# Fitting a nanobody to the strands and loops of a phage protein

This site on a phage protein posed a mixed chemical problem: aromatic rings offered nonpolar surface to cover, while nearby acidic side chains and loop backbone needed polar partners or access to water.

Target sequence: MTETTQNTDNLLDLTKITEPFDLATALHYMKENGEFIRCKNASNDFYMYRDVQKRPVVINGRRQFKDVETVWAFNQWGGTTTTINVTDLFNQEFYIMKFDAEGNPNWADPSSEHRE

Starting nanobody sequence: QVQLVETGGGLVQAGGSLRLSCATSGFTFSIFSTGWYRQAPGKERELVASIIMGRRINYADSVKGRFTISRDNAKNTISLEMNSLKPDDTAVYYCNIKLFEEGLKDNWGQGTQVTVSS

Every structure and effect on binding described here was computed, not measured. Numbering runs sequentially along each chain, with no antibody scheme.

Initially, the binder's F32 in CDR1 and F100 in CDR3 lay against target aromatics, both meeting F36. In CDR2, binder I52 covered target A101 and G103, while binder R55 and R56 reached target L11.

## Trial 1: I51M, I52E, R55Y

The mutations I51M, I52E and R55Y ranked far worse than the start. Binder I51 had only grazed target T5, but I52 and R55 had been well engaged, the arginine hydrogen-bonding to the target's N33 backbone. No reliable pose emerged, so a penalty for burying the new glutamate was only a possibility.

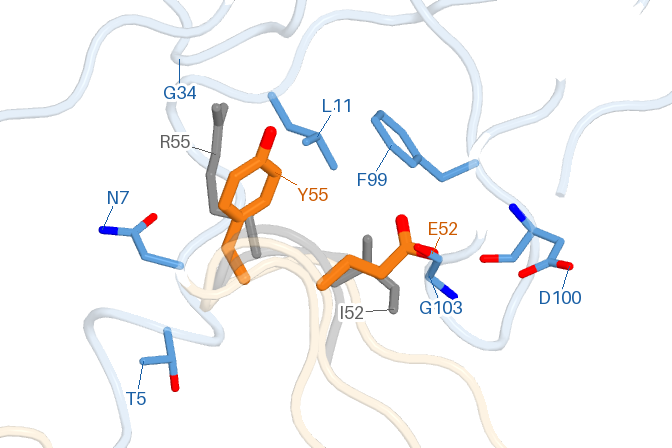
R55Y and I52E laid onto the earlier pose, with old side chains gray, new ones orange, and target residues including L11, F99 and G103 blue. These views use one predicted model apiece and draw its polar contacts as dashes; the discussion ignores those that don't recur across predictions.

## Trial 2: F29A, N58S

With F29A and N58S, the design scored level with the start, which was retained. Binder position 29 lost target W72, S58 only brushed target A101, and the shifted pose parted binder I57 from target Q6. These contacts appeared dispensable.

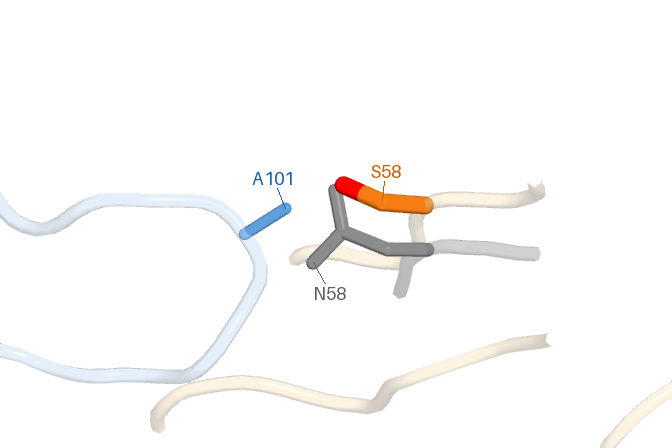
N58S beside target A101.

## Trial 3: S30R, E102P

S30R and E102P gave a better predicted binder, which became the working design. Binder R30 replaced serine's hydrogen bond to target D51 with a salt bridge, and binder R56 gained a hydrogen bond to the target's L12 backbone. Binder position 102 had no stable contact before or after. Charge pairing may have helped, though proline could also have stiffened CDR3.

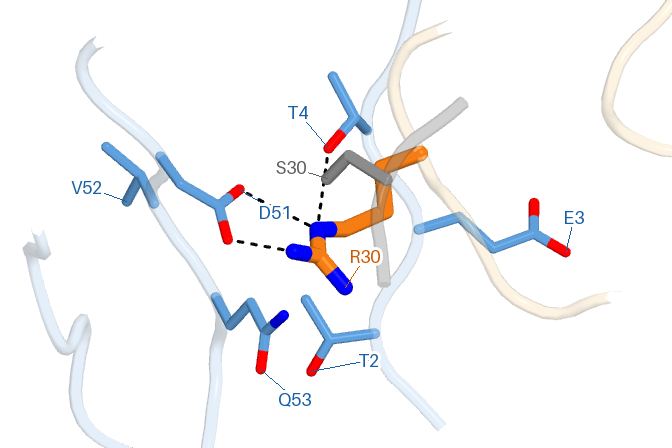
S30R with target D51, V52 and Q53.

## Trial 4: I31N, R55I, N58T

Predicted affinity decreased sharply with I31N, R55I and N58T. Binder N31 added hydrogen bonds to target Y49 and D51, and T58 still met target A101. However, binder I55 kept target L11 without the N33 backbone bond, and the pose moved binder I52 off target G103. The new bonds apparently could not offset the losses.

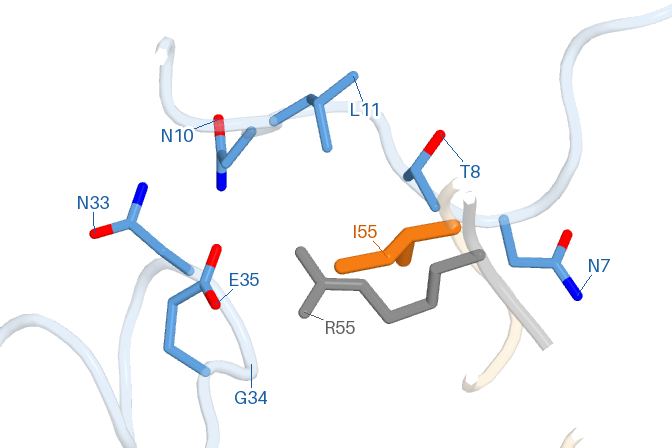
R55I near target L11, N33 and E35.

## Trial 5: I52V, E101L

I52V with E101L ranked about the same as the working design and was not adopted. Binder V52 retained target F99, A101 and G103 but lost E102, and binder position 101 stayed against target W72. A pose shift took binder F100 off target F36. A smaller hydrophobic residue seemed tolerable at binder position 52.

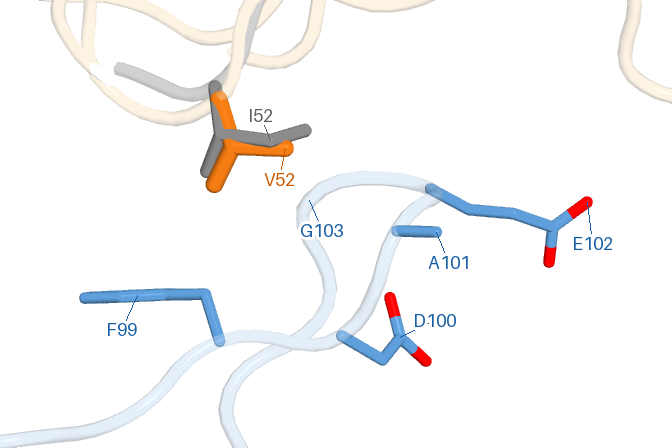
I52V beside target residues F99 through G103.

## Trial 6: I31Y, R56W, E101W

Introducing I31Y, R56W and E101W left predicted affinity essentially unchanged, and the working design stood. Binder Y31 lost target Y49, while W101 kept target W72. Binder W56 gave up arginine's polar contacts, including a salt bridge to target E35, and rested on target L14 and R115. In the shifted pose, binder F32 reached target Y49 and binder R55 reached target L14, so new packing may have compensated.

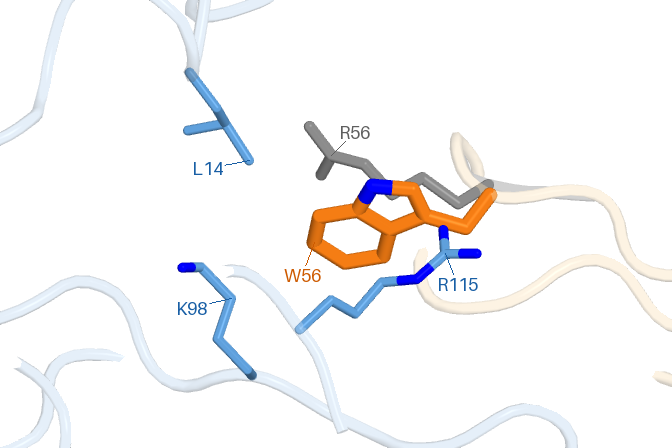
R56W near target L14, K98 and R115, with the old binder laid onto the new pose.

## Trial 7: R30G, R56P

The variant carrying R30G and R56P scored below the working design. Neither new residue held a contact, so the salt bridges to target D51 and E35 disappeared. Binder R55 also moved from target L11 and N33 to the M97 backbone. Either mutation could have caused the decline.

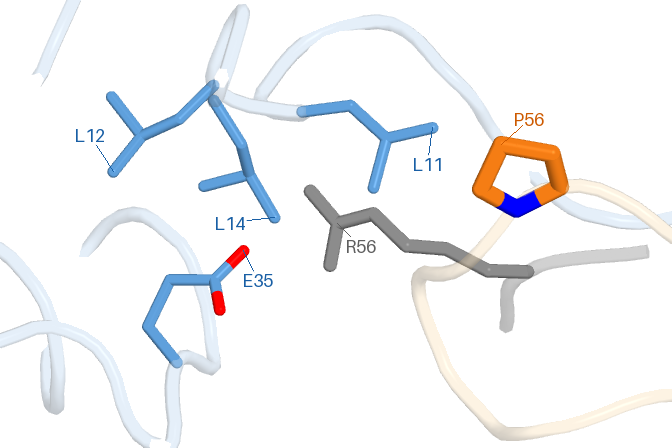
R56P with target L11, L12, L14 and E35.

## Trial 8: S33R, E101S

S33R and E101S produced a much poorer predicted binder. Binder S33 had lightly touched target G103, and binder E101 had rested on target W72. Arginine may have been too bulky beside the target loop, but the variant could not be placed with confidence.

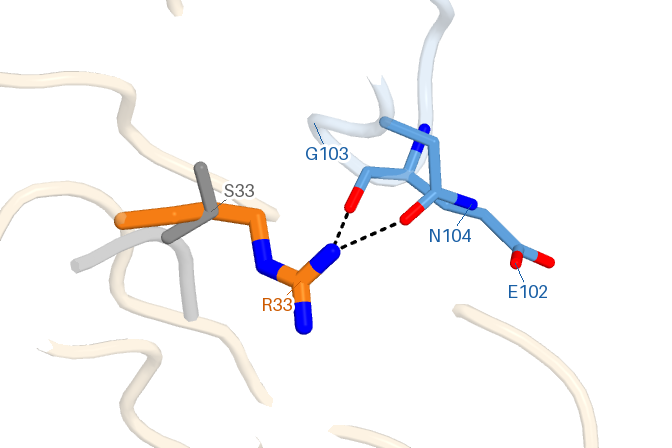
S33R near target E102, G103 and N104.

## Trial 9: I52Q, L104F

Together, I52Q and L104F ranked worse than the working design. Binder Q52 hydrogen-bonded to the target's D100 backbone but lost packing against F99, A101 and E102. As the pose shifted, binder position 104 moved from target P105 to Y47 and F74. The polar bond may have been a poor exchange for isoleucine's nonpolar coverage.

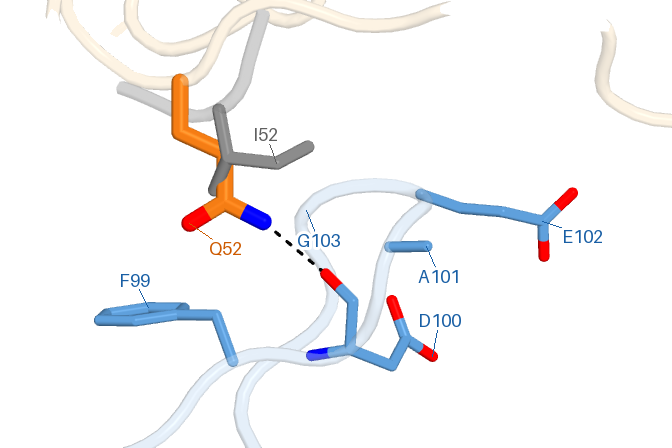
I52Q beside target F99, D100, A101 and G103.

## Trial 10: R56I, L104M

Predicted affinity decreased with R56I and L104M. Binder I56 kept none of arginine's contacts, and M104 left target P105 to skim Y47. The pose moved, and binder R55 lost its bond to the target's N33 backbone. Unlike in trial 6, little new packing appeared to compensate.

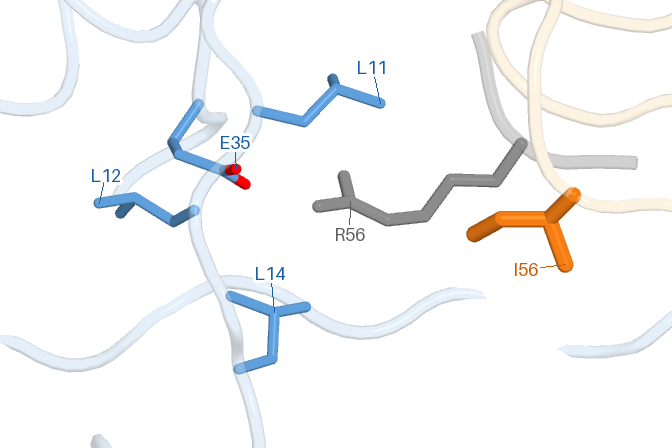
R56I with target L11, L12, L14 and E35.

## Trial 11: R56L, K98V

R56L paired with K98V scored far below the working design. Binder K98 had lain against target G103 and hydrogen-bonded to N104, while binder R56 had paired with target E35. Neither nonpolar replacement could supply those polar interactions, a plausible cost, although no dependable pose was available to show it.

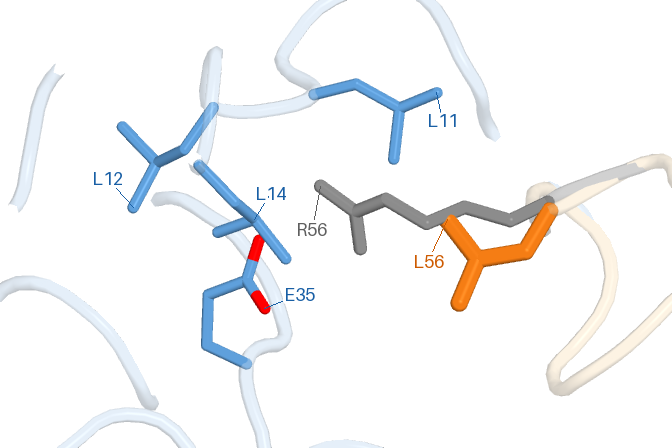
R56L laid onto the earlier pose, near target L11, L12, L14 and E35.

## Trial 12: S50R, I52N, F100W

A far poorer predicted binder resulted from S50R, I52N and F100W. Binder S50 had hydrogen-bonded to the target's A101 backbone, I52 had covered the same loop, and F100 had sat among target F36, Y47, Y49 and F74. Crowding or lost nonpolar contact could have been responsible, but the pose was too uncertain to tell.

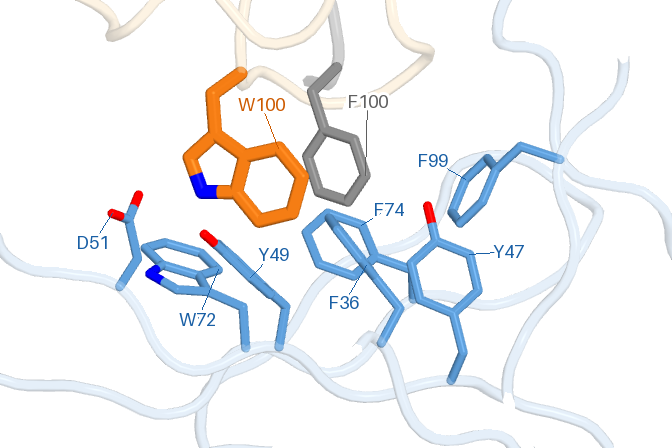
F100W among target F36, Y47, Y49 and F74.

## Trial 13: R30Y, M53I, G54Y

The combination of R30Y, M53I and G54Y ranked worse. Binder Y30 traded the salt bridge with target D51 for packing against Q53. Binder I53 preserved contact with target F36 and F99, while Y54 scarcely reached the target. Binder R56 also lost its bond to the target's L12 backbone, so reduced polar contact was a possible cause.

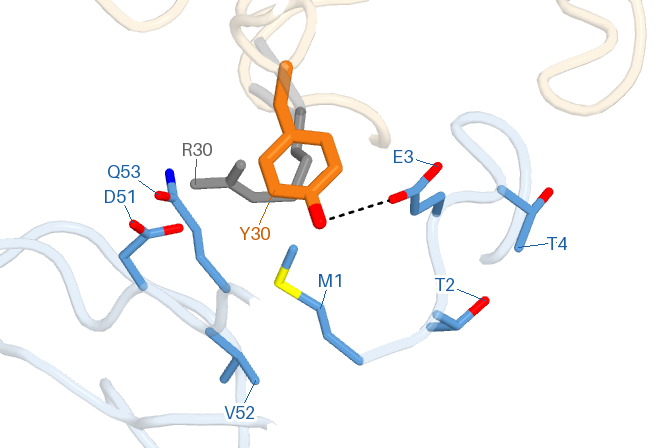
R30Y with target D51, V52 and Q53.

## Trial 14: R55T, N58S

With R55T and N58S, the variant scored below the working design. Binder T55 lost target L11 and N33, and its neighbour R56 lost target L11, L12 and E35. Binder S58 again only brushed target A101. Because N58S had been tolerated in trial 2, R55T was the likelier cause, though it was not tested alone.

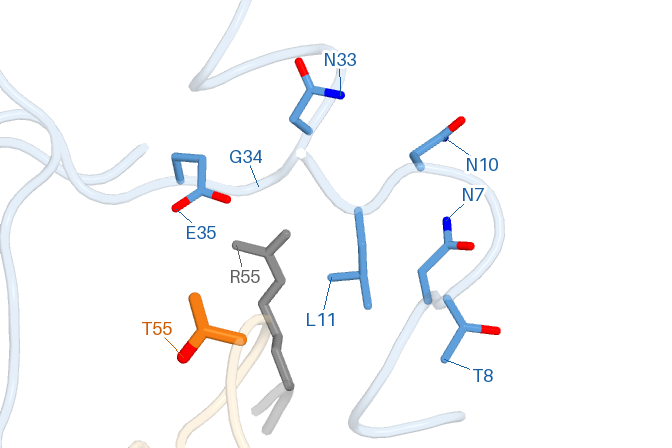
R55T near target L11, N33 and E35.

## Trial 15: S50D, R56F, N58P

S50D, R56F and N58P decreased predicted affinity greatly. Binder S50 and N58 had both contacted target A101, and binder R56 had paired with target E35. No trustworthy pose emerged; aspartate might have been repelled by the acidic target loop, or proline might have distorted the binder's backbone.

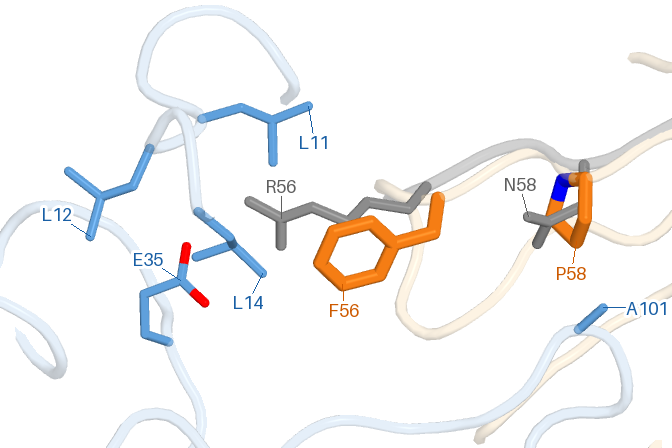
R56F and N58P laid onto the earlier pose, with target L11, E35 and A101.

## Trial 16: F100L, E101L

F100L and E101L scored above the working design and were carried forward. Binder L100 kept target F36, Y49 and F74, exchanging Y47 for D51, while binder L101 spread across target W72, F74 and T80. The shifted pose brought binder L104 onto target F99 and drew binder R56 off target L11 and L12. Since E101L had brought no gain alongside I52V, the leucines may have fitted the aromatic surface best as a pair.

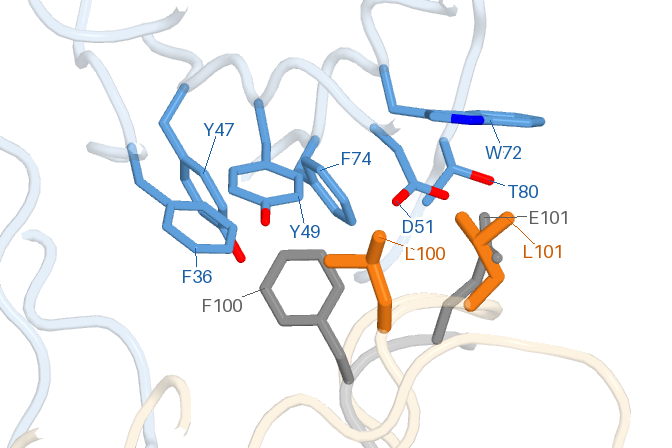
F100L and E101L with target F36, Y49, W72, F74 and T80.

## Trial 17: M53N, R56S, I57T

Adding M53N, R56S and I57T gave a better predicted binder, and all were kept. Binder N53 largely lost methionine's packing against target F36 and F99. Binder S56 lost a salt bridge that arginine had by then formed with target E116, and position 57 remained without stable contact.

Elsewhere, binder R55 gained a hydrogen bond to the target's L12 backbone, and binder I52 gained target E102. Binder R30 exchanged its salt bridge with target D51 for a hydrogen bond to Y49. These mixed changes did not clearly explain the improvement.

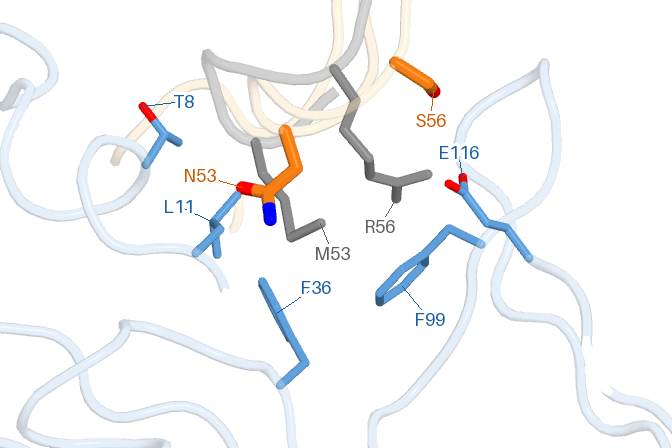
M53N and R56S with target L11, F36, F99 and E116.

## What this target wanted from a binder

The best design carried S30R, M53N, R56S, I57T, F100L, E101L and E102P. It ranked far better than the start, with a confidently predicted interface.

Final sequence: QVQLVETGGGLVQAGGSLRLSCATSGFTFRIFSTGWYRQAPGKERELVASIINGRSTNYADSVKGRFTISRDNAKNTISLEMNSLKPDDTAVYYCNIKLLLPGLKDNWGQGTQVTVSS

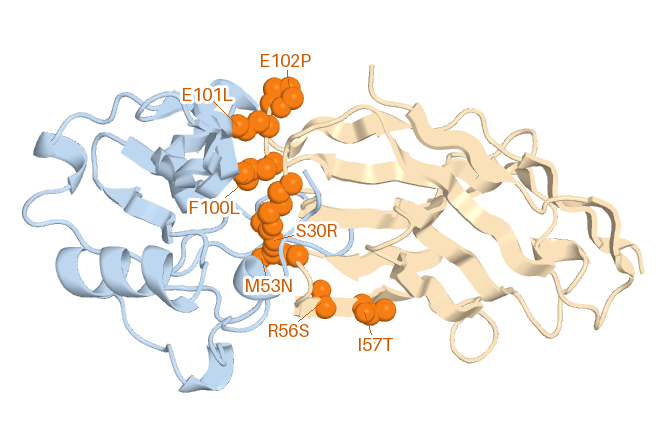
The whole final complex, with the target pale blue, the binder pale orange and side chains that differ from the start as orange spheres.

The predictions favored nonpolar cover for the target's aromatics, supplied by binder F32 and leucines at 100, 101 and 104. Along the target loop from A101 to N104, they favored a branched hydrophobic residue at binder position 52, supported by hydrogen bonds from binder S50 and K98 and packing from Y37, L47 and N58.

Arginine was favored at binder positions 30 and 55, with R55 finally making the salt bridge to target E35. Binder R56, that glutamate's original partner, was replaceable in some settings.

The changes to avoid, all judged in combination with other mutations, were polar residues at binder position 52, charges at 33 or 50, tryptophan at 100, and removal of R55 or K98.